Point mutations in a nanobody designed against the toxin RelE

The starting design is a 114-residue nanobody that sits against a largely helical face of RelE, a bacterial addiction module toxin. All structures and outcomes here are computational predictions, and none has been measured.

Target sequence: MAFVIRYYSVDVQSGIASLPASLIARYIALTERMIDYGPNLGAPHTKALGDGLFELRLKSADGIARVFFALQAGQIIVMLHSLVKKNQKTPPRDLRLAVSRLQEIRRAPR

Starting nanobody sequence: QVQLVETGGGLVQPGGSLRLSCTASGFTIKFYSMTWYRQAPGKQRELVAVINSNGSSANYTDSVRGRFTISRDNTKNMVYLQMNSLKPEDTAVYYCNVLNETSWGQGTQVTVSS

A model of the two together, with the target as the first chain:
Amino acid sequence: MAFVIRYYSVDVQSGIASLPASLIARYIALTERMIDYGPNLGAPHTKALGDGLFELRLKSADGIARVFFALQAGQIIVMLHSLVKKNQKTPPRDLRLAVSRLQEIRRAPR
Amino acid sequence: QVQLVETGGGLVQPGGSLRLSCTASGFTIKFYSMTWYRQAPGKQRELVAVINSNGSSANYTDSVRGRFTISRDNTKNMVYLQMNSLKPEDTAVYYCNVLNETSWGQGTQVTVSS
């Protein structure tokens, strides 16, 4: 049974759709693999951040982006937040937003 | 019933133009980023274009950039693909979909041939 991708909000999906061209092409390629084979694509594509938070790592000629995601029951992948990286480190604000959204979806009815 | 129906394909000469339409029913597209894909015979389905939910951002695969334009009309629940300067390598079945959705419609055939 394949996985299903959901988005925390319209704004998250729209933000991902607005990534630079080669990064969104990469996002689509990797998420097609996640749908078929599961969300753990391994290094360098995915990384566990702890406490049920994960990141999808995008790299292309247009730069570097990250998409934070979590798993829900029933083979559901929920995209929580995305950013284009300007620095080596993920800004703490972006990480806190992803964590906050993870906590919200855990409290929502199934 | 949720459904996306692609129309507007046909036979066209190289250098010609076509406008594809995608009509959604059973849901409203205004909350979703929308895509066009194409699949040539014997090849895997490939991304052509993507447009965000309010239409403020659109992106294209390199082979169509500058020739194709994705657009949307959320009030009519429709997505469009304007295809200009068509080439034989654009020959494919074209599909629209919601970003990351895995259910596909019938598509619409585009054939570019002299």
């Amino acid at each position: 049974m394949a996985f299903v991708i959901r988005y925390y909000s319209v704004d998250v999906q729209s933000g991902i759709a607005s990534l630079p061209a080669s990064l969104i092409a990469r996002y689509i390629a990797l998420t097609e693999r996640m749908i078929d084979y599961g969300p753990n694509l391994g290094a360098p594509h995915t990384k566990a951040l702890g406490d049920g938070l994960f990141e999808l790592r995008l790299k292309s000629a247009d730069g570097i982006a990250r998409v934070f995601f979590a798993l829900q029951a029933g083979q559901i992948i929920v995209m929580l937040h995305s950013l284009v990286k300007k620095n080596q480190k993920t800004p703490p604000r972006d990480l806190r937003l992803a964590v906050s959204r993870l906590q919200e979806i855990r409290r929502a009815p199934r | 019933q949720v459904q996306l129906v692609e129309t507007g394909g046909g036979l066209v000469q190289p250098g010609g133009s076509l406008r594809l339409s995608c009509t959604a029913s059973g849901f409203t597209i205004k909350f979703y980023s929308m895509t066009w894909y194409r699949q040539a015979p014997g090849k895997q389905r490939e991304l052509v274009a993507v447009i965000n939910s309010n239409g403020s951002s659109a992106n294209y695969t390199d082979s169509v950039r500058g020739r194709f334009t994705i657009s949307r009309d959320n009030t009519k629940n429709m997505v469009y693909l304007q295809m200009n300067s068509l080439k034989p390598e654009d020959t494919a079945v074209y599909y629209c979909n919601v970003l990351n959705e895995t259910s596909w419609g019938q598509g619409t055939q585009v054939t570019v041939s002299s």

Numbering is sequential along each chain, without an antibody numbering scheme. The nanobody's CDR1 lies against target Val10 and Gln13, and CDR2 follows the target from Ser14 to Ile24. Framework Leu47 and CDR3 meet target Ile28, with CDR3 also reaching Ile5, Tyr7, Tyr27, Thr31 and Ile35. Each mutant is made from, and compared with, the best nanobody so far, called the working design.

N59P replaces a CDR2 asparagine that hydrogen-bonds to the backbone of target Ala17 and Leu19 and rests on Ala21. The mutation is predicted to be severely damaging, and no reliable binding arrangement emerges. Proline cannot donate these hydrogen bonds and may also distort the nanobody backbone.

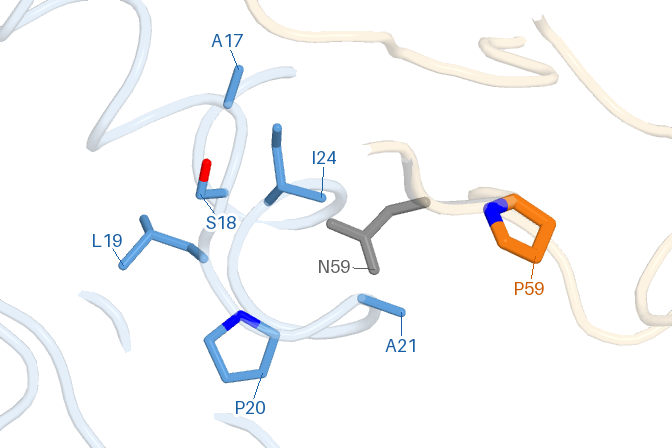
N59P overlaid on the earlier pose near target Ala17, Leu19 and Ala21, with the old side chain gray, the new one orange and target residues blue. These views use one predicted model apiece and draw its polar contacts as dashes; only those that persist from model to model count as bonds in the text.

S53A alters a CDR2 serine that only grazes target Val10 and Ser14. It is predicted to be tolerated, with essentially no change, and is not kept. Alanine makes the same faint contacts, while framework Tyr37 now meets target Ile28. The hydroxyl appears dispensable in this pose.

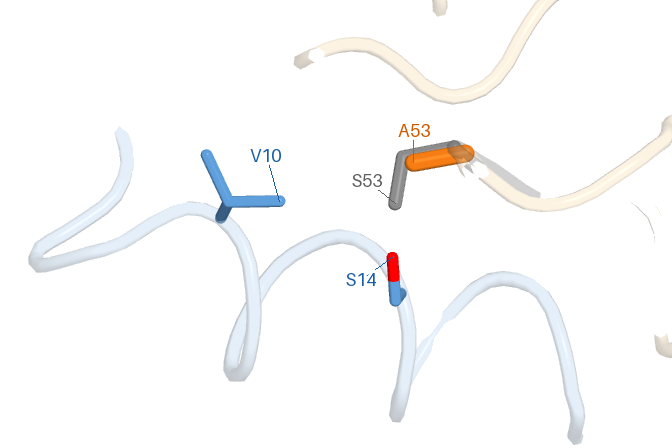
S53A beside target Val10 and Ser14.

In CDR1, Ser33 lies against target Gln13 and forms a backbone hydrogen bond with it. S33R is predicted to be highly damaging, leaving the complex without a dependable model. A long, charged side chain probably cannot fit so close to the helix.

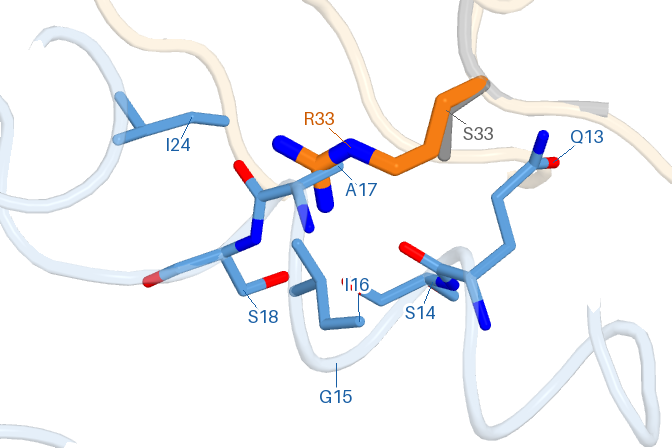
S33R overlaid on the earlier pose near target Gln13, Ser14, Ala17 and Ile24.

S53V places a branched side chain where serine skims target Val10 and Ser14. This mutant is predicted to be tolerated but no better, and the serine stays. Valine packs against both residues and nanobody Leu47 reaches target Ala25, so added contact alone is apparently not enough.

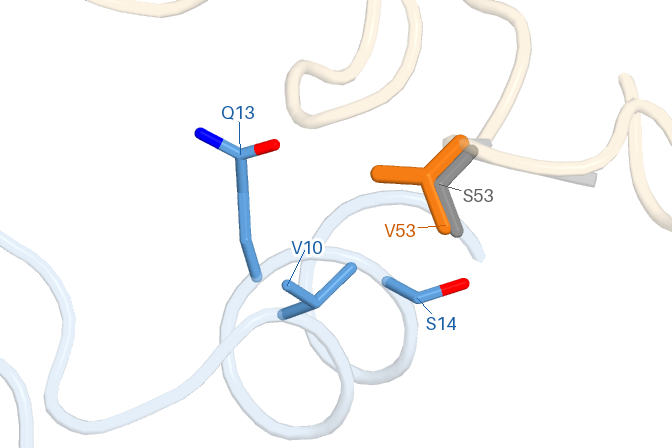
S53V with target Val10, Gln13 and Ser14.

N100A removes a CDR3 amide that hydrogen-bonds to target Tyr7, Tyr27 and Thr31, from a residue that also touches Ile5. The mutation is predicted to be damaging, and the nanobody's placement becomes uncertain. A methyl group cannot pair with those hydroxyl-bearing residues, which likely explains the loss.

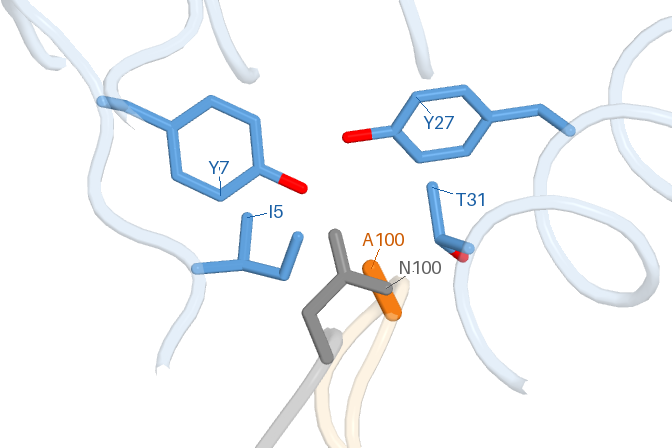
N100A among target Ile5, Tyr7, Tyr27 and Thr31.

S33A trims the hydroxyl from the serine lying against target Gln13. The mutant is predicted to be advantageous and becomes the working design. Alanine keeps the packing and the backbone hydrogen bond, although nanobody Asn59 loses its bond to target Ala17. The contacts do not explain the gain, but a small nonpolar group may be easier to bury here.

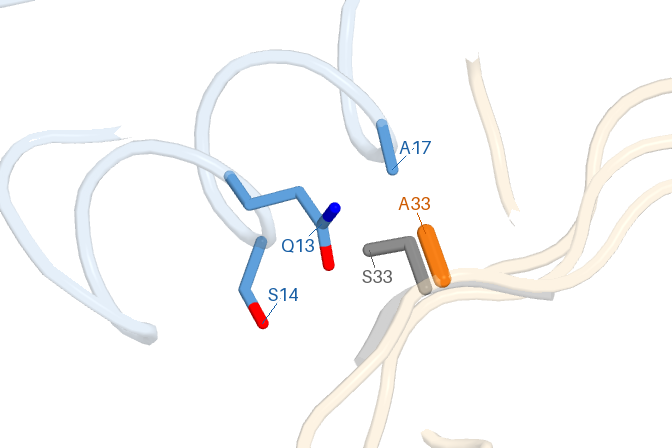
S33A against target Gln13, Ser14 and Ala17.

Asn52 in CDR2 touches target Ser14 and hydrogen-bonds to Ser18. N52L is predicted to be damaging. Leucine packs on target Ser14 and Ala17 but cannot make the hydrogen bond. Nanobody Leu47 and Asn100 gain packing, while Phe31, Ser53 and Ser57 lose contacts with target Val10, Ser14 and Ser18, respectively. A compact polar side chain seems to suit this stretch better.

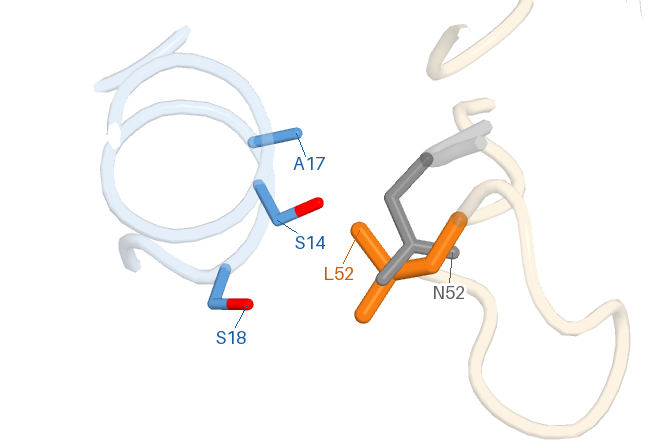
N52L near target Ser14, Ala17 and Ser18.

S53R changes a serine that, in the working design, hydrogen-bonds to target Ser14. It is predicted to be strongly damaging, with no trustworthy pose. Since alanine and valine are accepted in the starting design, arginine's size or charge is a likelier cause than the missing hydroxyl.

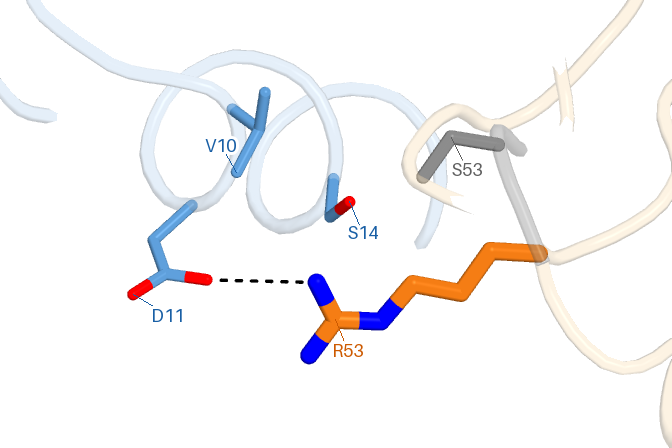
S53R near target Val10, Asp11 and Ser14.

A33D introduces a carboxylate where alanine packs on target Gln13 and bonds to it through the backbone. This mutation is predicted to be severely damaging, and the complex cannot be modelled with confidence. Together with the arginine mutant, it suggests that this close-fitting site disfavors charge of either sign.

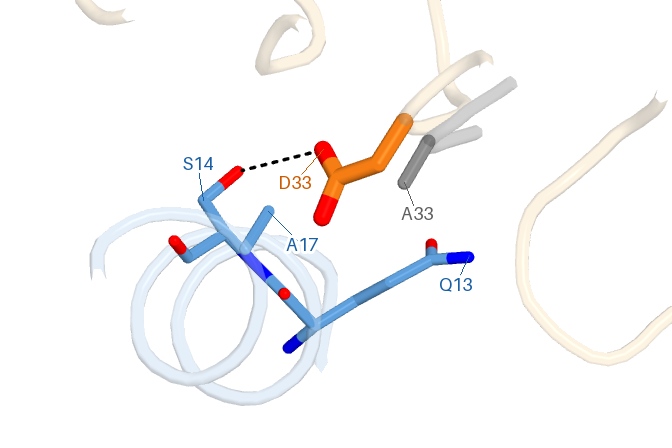
A33D beside target Gln13, Ser14 and Ala17.

Tyr32 in CDR1 makes only marginal contact with target Gln13. Y32N is predicted to be advantageous and is carried forward alongside S33A. Asparagine is equally peripheral, so the benefit may be indirect. Nanobody Leu47 gains packing on target Ile24, Val50 meets target Ala17, and Asn59 recovers its bond to the Ala17 backbone. Meanwhile, nanobody Phe31, Ser53 and Ser57 lose some contact.

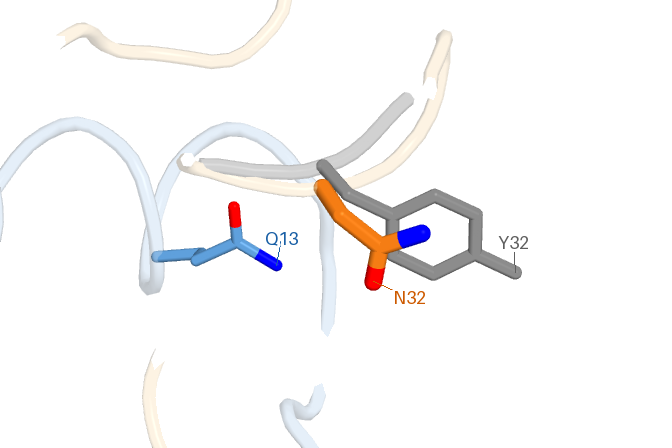
Y32N next to target Gln13.

N52L is then made in this new background, where Asn52 packs on target Ser14 without a hydrogen bond. It is again predicted to be damaging. Leucine adds contact with target Ala17, but nanobody Ser57 loses a hydrogen bond to target Ser18. Asparagine may therefore matter partly by supporting the surrounding loop.

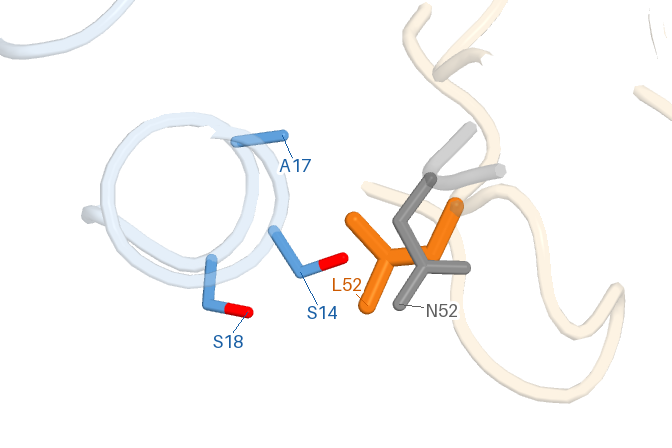
N52L in the Asn32 background, with target Ser14, Ala17 and Ser18.

L99P replaces a CDR3 leucine that rests on target Tyr27 and Ile28. Predicted to be advantageous, it joins the working design. Proline retains only the Ile28 contact, and the nanobody shifts on the target. Its Ala33 leaves target Gln13 for Ile24, which Leu47 releases, while its Asn32 and Tyr37 form hydrogen bonds to target Gln13 and Glu32, respectively. A shorter, more rigid residue may permit this reseating.

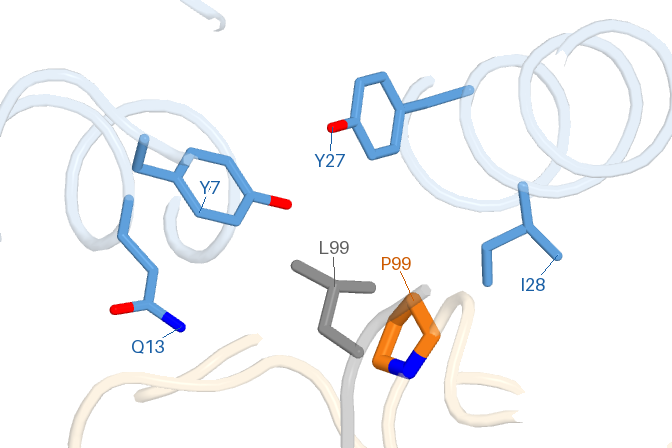
L99P with target Tyr7, Gln13, Tyr27 and Ile28.

In the shifted pose, CDR2 Ser57 packs on target Pro20 and Ala21 and hydrogen-bonds to the Ala21 backbone. S57I is predicted to be highly damaging, and no convincing complex is obtained. Isoleucine lacks the hydroxyl and probably crowds the start of the target helix.

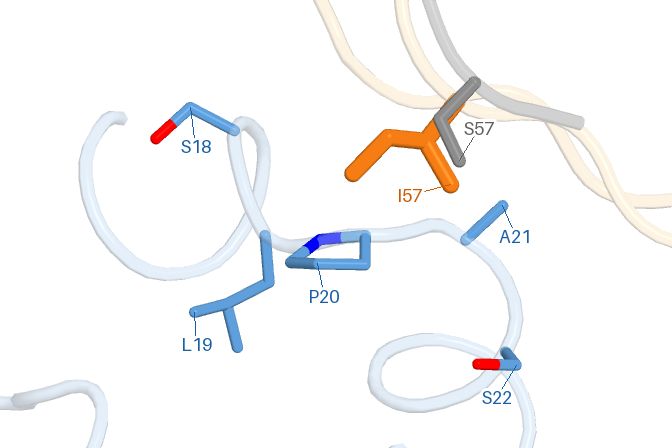
S57I overlaid on the earlier pose near target Leu19, Pro20, Ala21 and Ser22.

F31L alters a CDR1 residue that now just brushes target Gln13, Ser14 and Ala17. The mutation is predicted to be tolerated, with no real difference, and is not adopted. Leucine lightly touches the same residues and target Val10, consistent with a position at the rim of the interface.

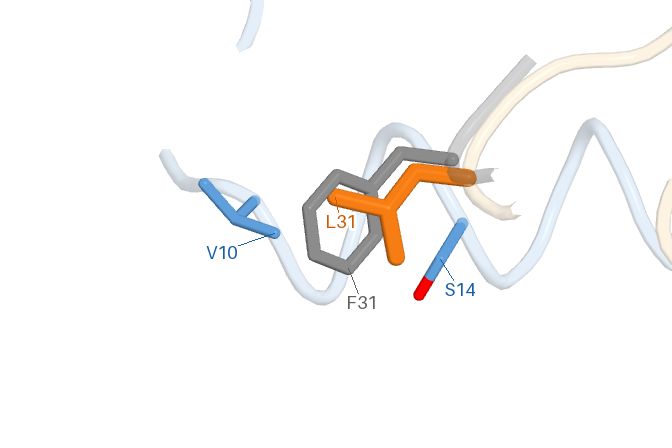
F31L near target Val10 and Ser14.

A58W puts a large ring in CDR2, where alanine scarcely contacts target Ala21. The mutant is predicted to be damaging. Tryptophan engages Ala21 no more closely, and nanobody Val50 trades target Ile28 for Ala21. The added bulk may disturb nearby packing while contributing little itself.

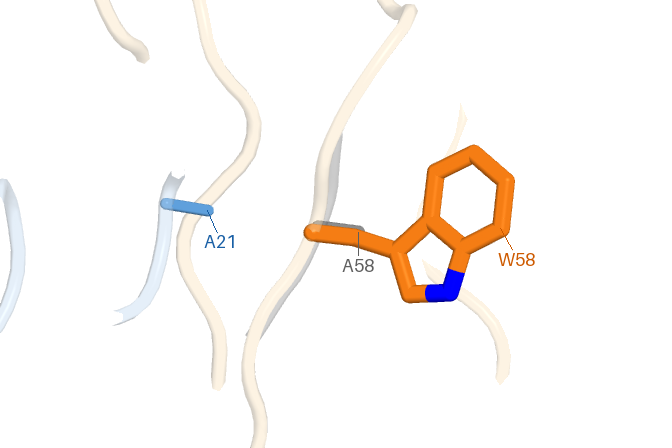
A58W beside target Ala21.

N52E changes the asparagine that now packs on target Ser18 and hydrogen-bonds to the Leu19 backbone. It is predicted to be damaging. Glutamate touches target Ser18 and Ile24 without that bond, and nanobody Ser57 loses its packing on target Pro20 and Ala21. Like leucine, glutamate lacks a side-chain hydrogen-bond donor and appears to unsettle Ser57.

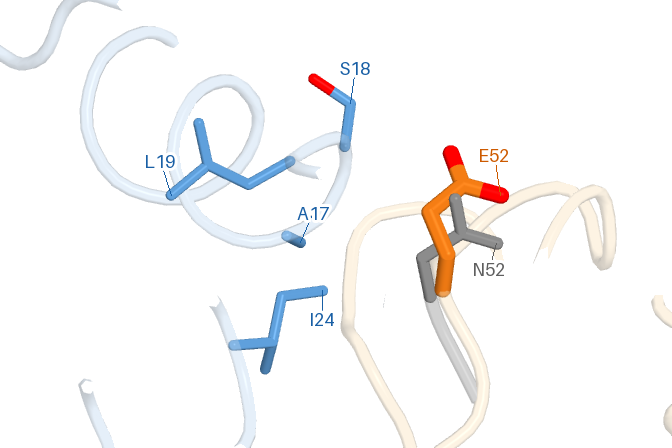
N52E among target Ala17, Ser18, Leu19 and Ile24.

The best design overall combines Y32N, S33A and L99P. It is predicted to bind far better than the starting nanobody, and its interface is modelled with confidence.

Final nanobody sequence: QVQLVETGGGLVQPGGSLRLSCTASGFTIKFNAMTWYRQAPGKQRELVAVINSNGSSANYTDSVRGRFTISRDNTKNMVYLQMNSLKPEDTAVYYCNVPNETSWGQGTQVTVSS

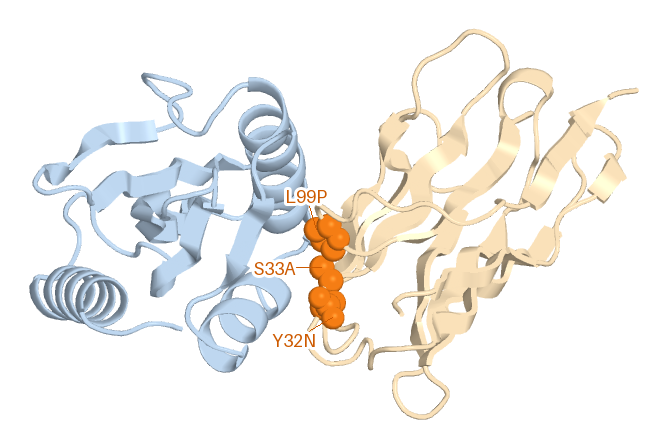
The final complex, with the target pale blue, the nanobody pale orange and the mutated side chains as orange spheres.

For this face of RelE, the predictions favor compact nonpolar side chains over the hydrophobic patch. Nanobody Ala33 covers target Ala17 and Ile24, Val50 covers target Ile24, Ala25 and Ile28, and Pro99 also rests on Ile28. Along the target's Ala17 to Ser22 segment, they favor small polar CDR2 residues. Nanobody Asn52, Ser53 and Ser57 hydrogen-bond to the exposed backbone, and Asn59 lies against target Ala21 and Ser22. Further hydrogen bonds join nanobody Asn32 to target Gln13, Tyr37 to Glu32, and Asn100 to Thr31, with Asn100 also packing on target Ile35.

Nanobody position 31 accepts either phenylalanine or leucine, and position 53 accepts alanine or valine, at least in the starting pose. The predictions argue against charge at position 33, arginine at 53, leucine or glutamate at 52, bulky hydrophobic residues at 57 or 58, proline at 59 and removal of the amide at 100.